Biochemist: The target is a putative auto-transporter adhesin head GIN domain-containing protein from Flavobacteriaceae, possibly just one domain of it.

Target sequence: MISSFCIAQKANTKTLDKFTELKVYDRIVISLVKSNENKLVITGDDRDEVEISNKNGLLKIKMEFGNFMDGDEAKGTLYYTEDLTLLDVNENAKIISEETFKGSKVEIKGQEGGIIDLKVDLEEVYVRSVSGSEINLTGSSKKQEVSVNTGGKAYCKDLNTEVTEVTVMAGGRADVKATEEVNAKVKAGGSIYIYGKPKNVKRDKVFGGKIEEMD

Starting minibinder, 73 residues: VLSEEERKQLAEVVAEIATDDLKDVFERFRDREDDPDREARPLARVERVLPDIARFVAAGVAEHLREKAREQQ

In silico complex, binder last:
Amino acid sequence: MISSFCIAQKANTKTLDKFTELKVYDRIVISLVKSNENKLVITGDDRDEVEISNKNGLLKIKMEFGNFMDGDEAKGTLYYTEDLTLLDVNENAKIISEETFKGSKVEIKGQEGGIIDLKVDLEEVYVRSVSGSEINLTGSSKKQEVSVNTGGKAYCKDLNTEVTEVTVMAGGRADVKATEEVNAKVKAGGSIYIYGKPKNVKRDKVFGGKIEEMD
Amino acid sequence: VLSEEERKQLAEVVAEIATDDLKDVFERFRDREDDPDREARPLARVERVLPDIARFVAAGVAEHLREKAREQQ
């Protein structure tokens, strides 16, 4: 008798309508892949408990309520056809890509422990990090605006920009890089670290905090 | 000790910080409006927002007062 037991990894595949905005919740990890089709391939123990909505081109990926208390993880590969204009991670969700993320004007946001880790090639980027979230960007964008509040983190020292505007409020940290101009503000504590030896730096600090130019 | 002018400025800064943070809370409330437990997660953040802001602002004010003391020497 020749018999072998084979255990194959199981996946749940969902075909999607077109979307241009993405929000991810509930510890779900999403890997972005630019493609000629829109689909989400989900693996992991909770793959069947992932809930999706797509209204007016805004794709939301979250867990069913029952799994909120479980702590298990789901991992997805998101194939998308249209250039995305919003990436938003909430409640310990994470967005990554093995490709350079390309676009024109993109908002990249994190809150409640969300993480985004991307190499980008953009014309303009708006970065927002709040409440323990962490945004890590490398690559290039001509213009950058960074907004950090309540202990958020923006690690963008290897994101090459020409012009950056950055504000840190109520703690947290922003690392930015620009060649031409940085306008940096700290309000009620926090830190801004400036790279690239920009030709013009404006600083405004109210009630503590730190704004430093690095080598 | 903060001057009266500095106390007024601090109140404005705290209001700005809280308003800015609460915008994200309201957005998340809308994003999960069809979730059967939609209020539990935003409520937890609302309950934390003020203490977190107070902690960070207090640290910033303490730093400001130390800088002010050094400048008076």
């Amino acid at each position: 008798m020749i018999s072998s037991f084979c255990i194959a990894q199981k996946a749940n595949t969902k075909t999607l309508d077109k979307f241009t905005e993405l929000k991810v919740y509930d510890r779900i990890v999403i890997s972005l892949v630019k493609s000629n089709e829109n689909k989400l391939v989900i693996t992991g123990d909770d793959r069947d408990e992932v809930e999706i909505s797509n209204k007016n081109g805004l794709l939301k990926i979250k867990m069913e309520f029952g799994n909120f208390m479980d702590g298990d993880e789901a991992k997805g590969t998101l194939y998308y056809t249209e250039d995305l204009t919003l990436l938003d991670v909430n409640e310990n969700a994470k967005i990554i890509s093995e490709e350079t993320f390309k676009g024109s004007k993109v908002e990249i946001k994190g809150q409640e422990g969300g993480i985004i880790d991307l190499k980008v090639d953009l014309e303009e980027v708006y970065v927002r990090s709040v409440s323990g979230s962490e945004i890590n960007l490398t690559g290039s964008s001509k213009k950058q605006e960074v907004s950090v509040n309540t202990g958020g983190k923006a690690y963008c020292k290897d994101l090459n920009t020409e012009v950056t505007e950055v504000t840190v409020m109520a703690g947290g940290r922003a690392d930015v890089k620009a060649t031409e101009e940085v306008n940096a503000k700290v309000k009620a504590g926090g830190s801004i670290y400036i790279y690239g030896k920009p030709k013009n730096v404006k600083r405004d600090k109210v009630f503590g905090g730190k704004i430093e130019e690095m080598d | 000790v903060l001057s009266e002018e500095e106390r007024k400025q601090l109140a404005e800064v705290v209001a700005e910080i809280a308003t800015d943070d609460l915008k994200d809370v309201f957005e998340r409330f809308r994003d999960r409006e069809d979730d059967p437990d939609r209020e539990a997660r935003p409520l937890a953040r609302v309950e934390r927002v003020l203490p977190d802001i107070a902690r960070f602002v207090a640290a910033g004010v303490a730093e400001h007062l130390r800088e002010k003391a050094r400048e008076q020497q």

Where do the two meet?

Structural biologist: Every structure and outcome here is a computed prediction, not an experimental measurement. Two binder helices lie across the target's strands and loops. The target offers a charged region, including K23, D26, K60, E91, E112 and R128, and a less polar one, including T150, M169, A170, F207 and several glycines.

Biochemist: What does Q9->E do in the binder's first helix?

Structural biologist: The modelled interface is essentially unchanged. Glutamine and glutamate both rest against target F207, so the added charge seems tolerated. The starting design remains the current lead.

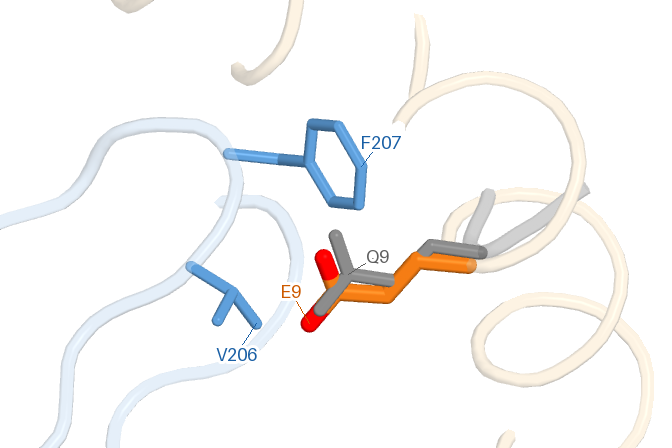
Q9->E beside target V206 and F207, with the old side chain gray, the new one orange and target residues blue. Each close-up shows one of several predicted models, with close polar atoms joined by dashes; the discussion ignores those that don't recur across predictions.

Biochemist: And I17->T, further along that helix?

Structural biologist: It is expected to hurt. Isoleucine lies against target M169 and A170, with a backbone hydrogen bond to target N149, whereas threonine only grazes them. A smaller, more polar side chain probably covers this patch poorly.

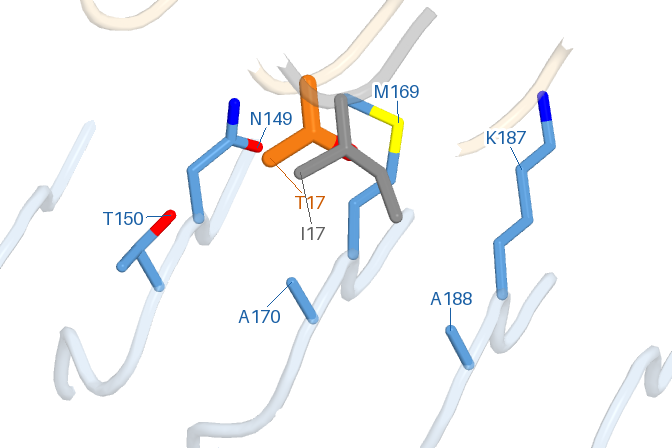
I17->T near target N149, T150, M169 and A170.

Biochemist: What about F56->V in the second helix?

Structural biologist: The modelled interface deteriorates. The ring spans target T150, G151, A170 and G171, while valine reaches only A170. Glycines leave the backbone exposed, which likely suits a broad, flat side chain.

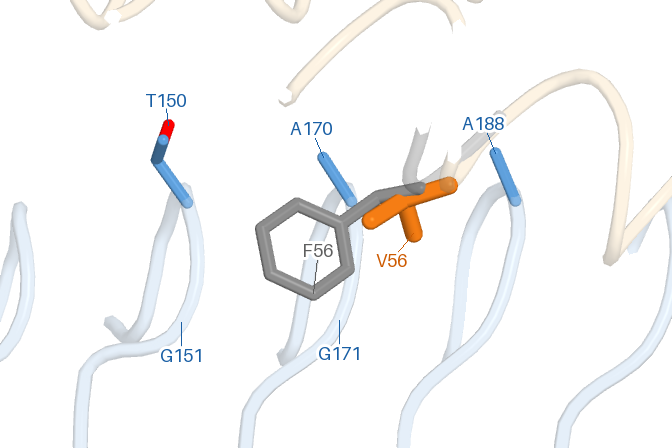
F56->V with target T150, G151, A170 and G171.

Biochemist: How does R48->K fare, on the same helix?

Structural biologist: The calculation has no real preference, so arginine stays. Lysine gives up the salt bridge to target E112, while a new one between binder E33 and target K55 may compensate.

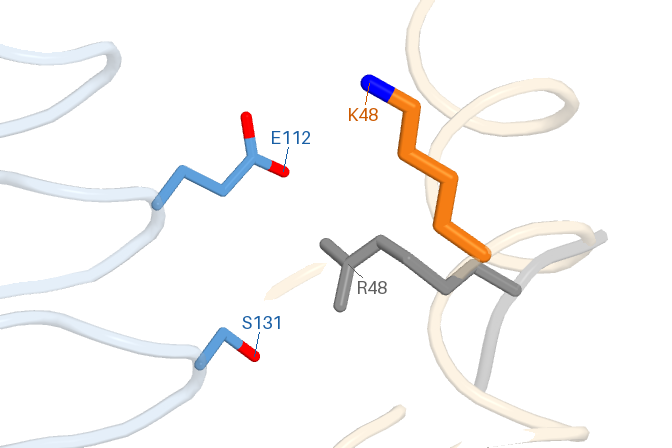
R48->K near target E112 and S131.

Biochemist: And D34->Q, in the loop between the helices?

Structural biologist: It is expected to make little difference and is not kept. Aspartate only brushes target K55, and glutamine is similarly loose against K55 and K60. Binder R38 gains a salt bridge to target D26 as binder E27 loses one to target K23.

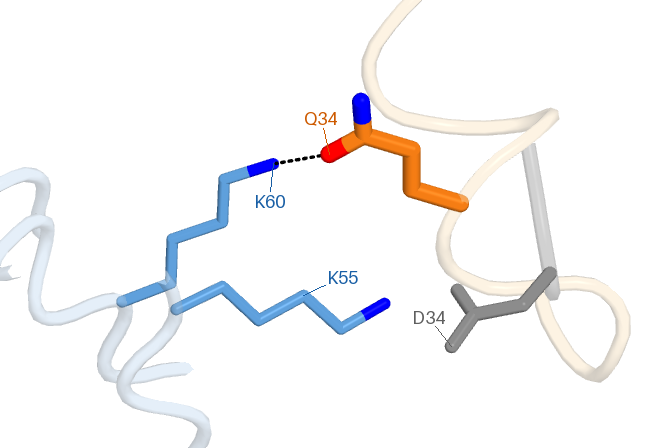
D34->Q near target K55 and K60, with the old binder overlaid on the new pose.

Biochemist: What happens with D21->N in the first helix?

Structural biologist: The modelled interface improves, and this candidate becomes the current lead. Aspartate hydrogen-bonds to target T150. Asparagine keeps that bond, adds one to target S131 and settles against target V130. Its amide can donate as well as accept hydrogen bonds and is easier to bury than a charge, which may suit these uncharged neighbors.

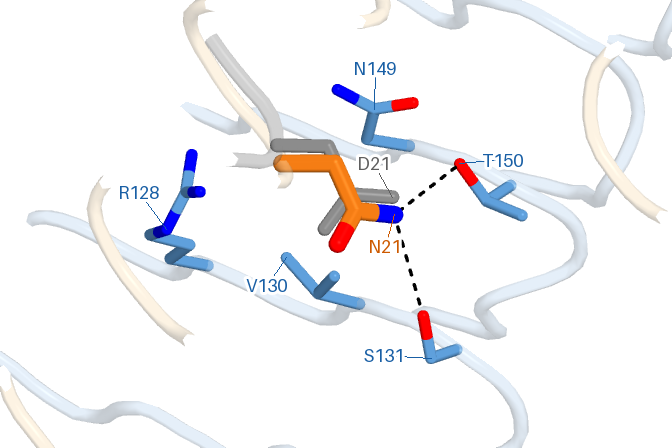
D21->N among target V130, S131 and T150.

Biochemist: And D24->E, one turn along?

Structural biologist: The prediction is level with the current lead, so it is not adopted. In that lead, aspartate leans on target Q111. The longer glutamate also touches target R128 and forms a salt bridge with it, but the extra contact brings no evident benefit.

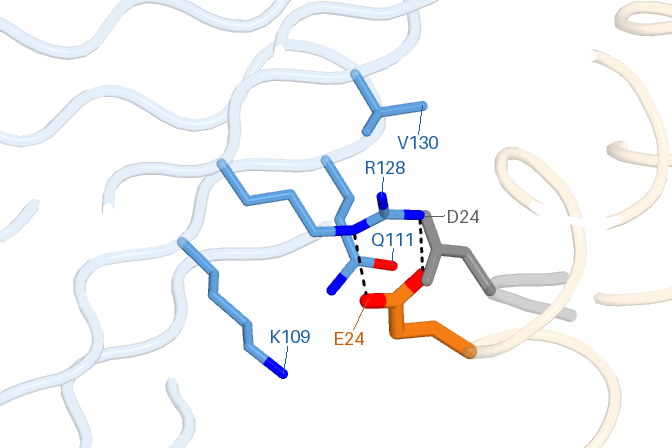
D24->E with target K109, Q111, R128 and V130.

Biochemist: What does H64->W do in the second helix?

Structural biologist: It is disfavored by the calculation. Histidine sits against target F207, and tryptophan reaches target G208 too. However, binder E63 loses its hydrogen bond to the backbone of target G209, and binder F56 loses contact with target G171. The larger ring may disturb the surrounding fit.

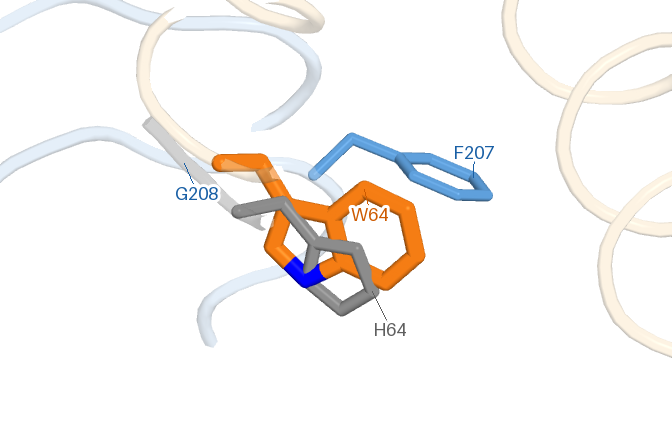
H64->W beside target F207 and G208.

Biochemist: How about F56->D?

Structural biologist: The modelled interface deteriorates sharply. Like valine, aspartate retains only target A170 from the ring's footprint, and binder N21 also loses its bond to target S131. Placing a charge against this uncharged surface probably compounds the lost packing.

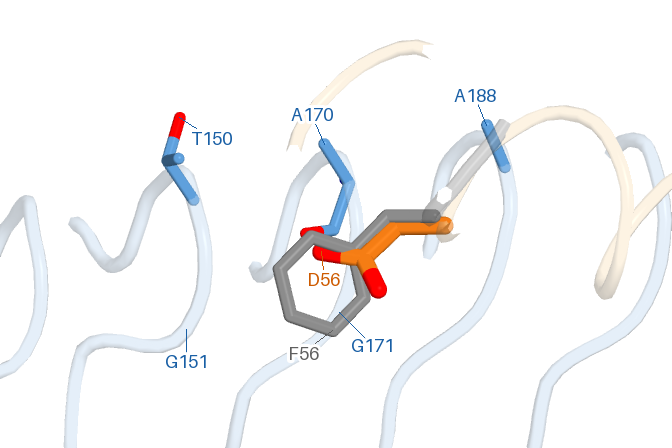
F56->D with target T150, G151, A170 and G171.

Biochemist: And E6->M, early in the first helix?

Structural biologist: That mutation is expected to hurt. Both side chains touch target F207, and no contact is lost elsewhere, so the contacts do not explain the result.

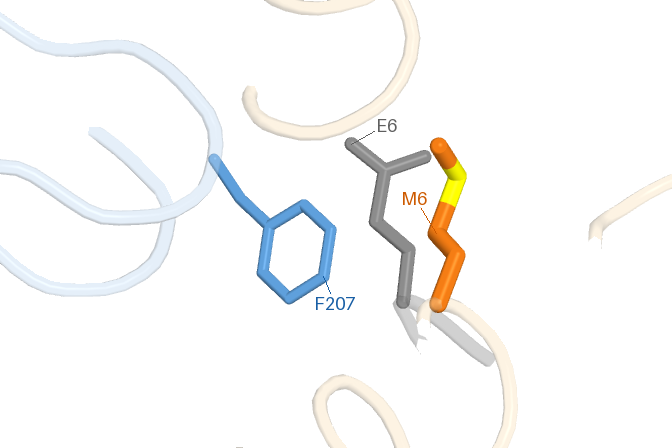
E6->M beside target F207.

Biochemist: What comes of H64->L?

Structural biologist: The calculation strongly disfavors it. Leucine still meets target F207, but the salt bridge from binder E67 to target K205 disappears. Both replacements at binder position 64 cost a neighboring polar contact, suggesting that histidine's shape or polarity matters beyond simply touching F207.

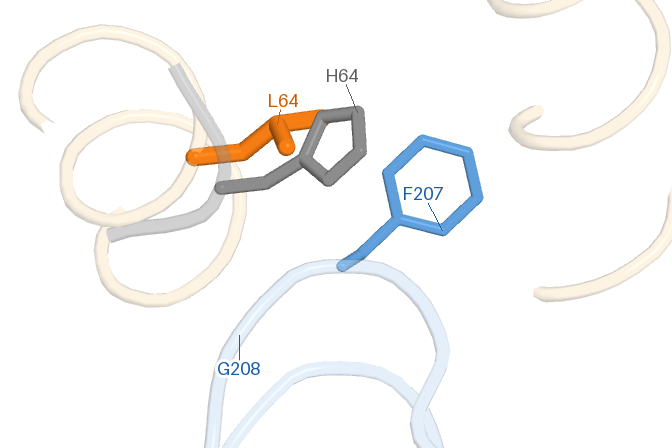
H64->L beside target F207 and G208.

Biochemist: And D24->I?

Structural biologist: The modelled interface gets worse. Isoleucine trades target Q111 for target R128 and V130. Meanwhile, binder D20 loses its salt bridge and backbone hydrogen bond to R128, and binder I17 its bond to target N149. Since glutamate is tolerated here, a branched hydrophobic group may be upsetting a polar network that accommodates either acid.

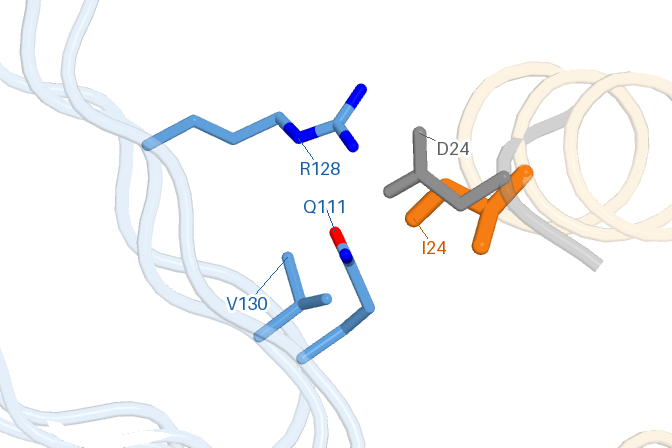
D24->I among target Q111, R128 and V130.

Biochemist: What about R28->N, also in the first helix?

Structural biologist: It is favored by the calculation and joins D21->N in the current lead. Both the outgoing arginine and the asparagine only skim target Y25, N90 and E91. Elsewhere, binder D31 gains contact with target K23, and binder E27 forms a salt bridge with target K109, though it also nears the like-charged target D88. Any benefit may be indirect, with the shorter side chain letting its neighbors settle.

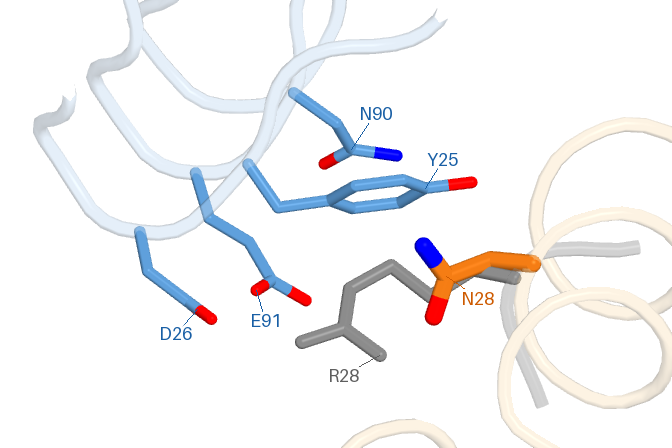
R28->N near target Y25, D26, N90 and E91.

Biochemist: How does S3->T fare, near the binder's N-terminus?

Structural biologist: It is predicted to be neutral, and serine stays. Neither residue makes lasting contact with the target from this loop.

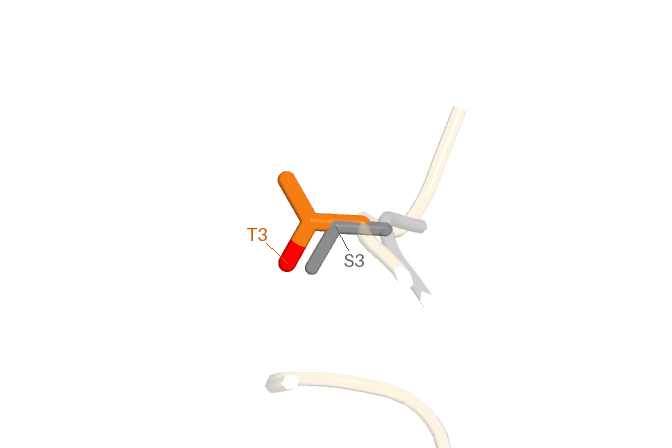
S3->T, with no target residue close enough to draw.

Biochemist: And A18->V in the first helix?

Structural biologist: The modelled interface holds steady, and so does the current lead. Neither alanine nor the bulkier valine engages the target consistently.

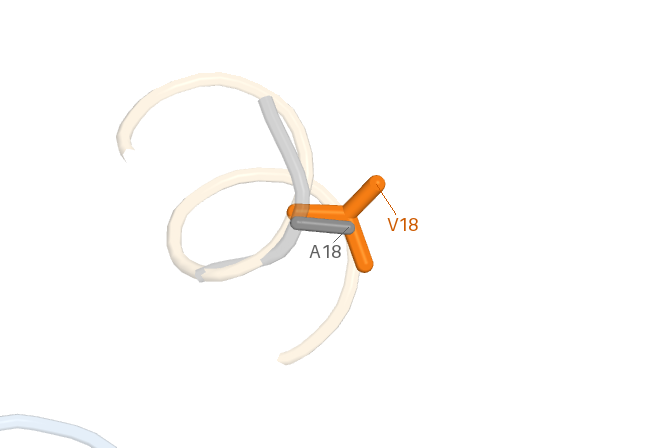
A18->V, with no target residue in drawing range.

Biochemist: What does D34->V do in the connecting loop?

Structural biologist: It is neither favored nor disfavored by the calculation, and is set aside. The faint contact with target K55 goes, as does the hydrogen bond from binder D31 to target Y25. With glutamine also tolerated, binder position 34 seems to contribute little.

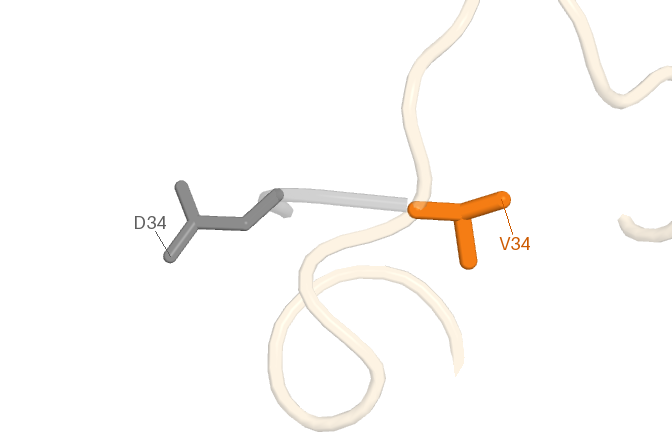
D34->V, with the old binder overlaid on the new pose and no target residue near enough to show.

Biochemist: And A40->E in the second helix?

Structural biologist: Little change is expected, so alanine remains. Neither side chain has a steady partner on the target. A hydrogen bond appears between binder N28 and target N90, without a clear gain.

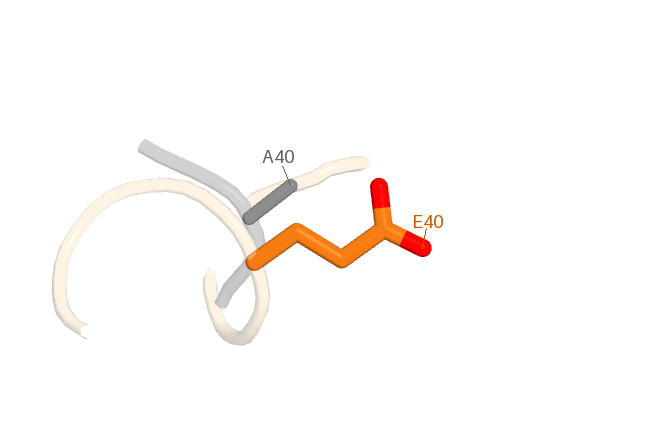
A40->E, with no target residue close enough to appear.

Biochemist: What about F56->H?

Structural biologist: The calculation rates it about even, and phenylalanine is retained. Histidine covers target T150, A170 and G171, missing only G151. Set beside valine and aspartate, this suggests that a flat ring is what matters, even a fairly polar one.

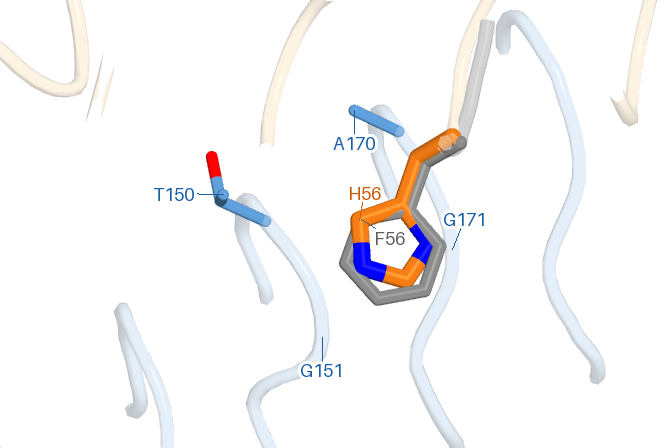
F56->H with target T150, G151, A170 and G171.

Biochemist: Which candidate comes out best overall?

Structural biologist: The one carrying D21->N/R28->N. The calculation strongly favors it over the start, and its interface is predicted with confidence.

Final sequence: VLSEEERKQLAEVVAEIATDNLKDVFENFRDREDDPDREARPLARVERVLPDIARFVAAGVAEHLREKAREQQ

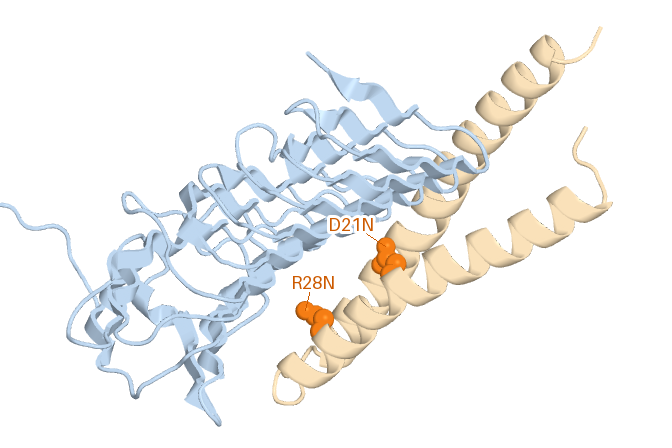
The final complex, with the target pale blue, the binder pale orange and the side chains from D21->N/R28->N as orange spheres.

Biochemist: So what does this target want from a binder?

Structural biologist: On the less polar side, the predictions favor a hydrophobic side chain like isoleucine at binder position 17, against target M169 and A170, and a flat ring at 56, over the target's glycine-containing loops. Histidine is preferred at 64, where it joins binder Q9, L10 and V13 around target F207, and glutamate is preferred to methionine at 6.

On the polar side, they favor asparagine at binder position 21 for target S131 and T150, an acid at 24 near target R128, and asparagine over arginine at 28. Binder D20, E27 and D31 pair with the target's basic residues, and binder R32, R41 and R45 with its acidic ones, although no mutation tests those six directly.

The changes to avoid, by these predictions, are a smaller polar residue at 17, a branched hydrophobe at 24, leucine or tryptophan at 64, and loss of the ring at 56, especially to a negative charge.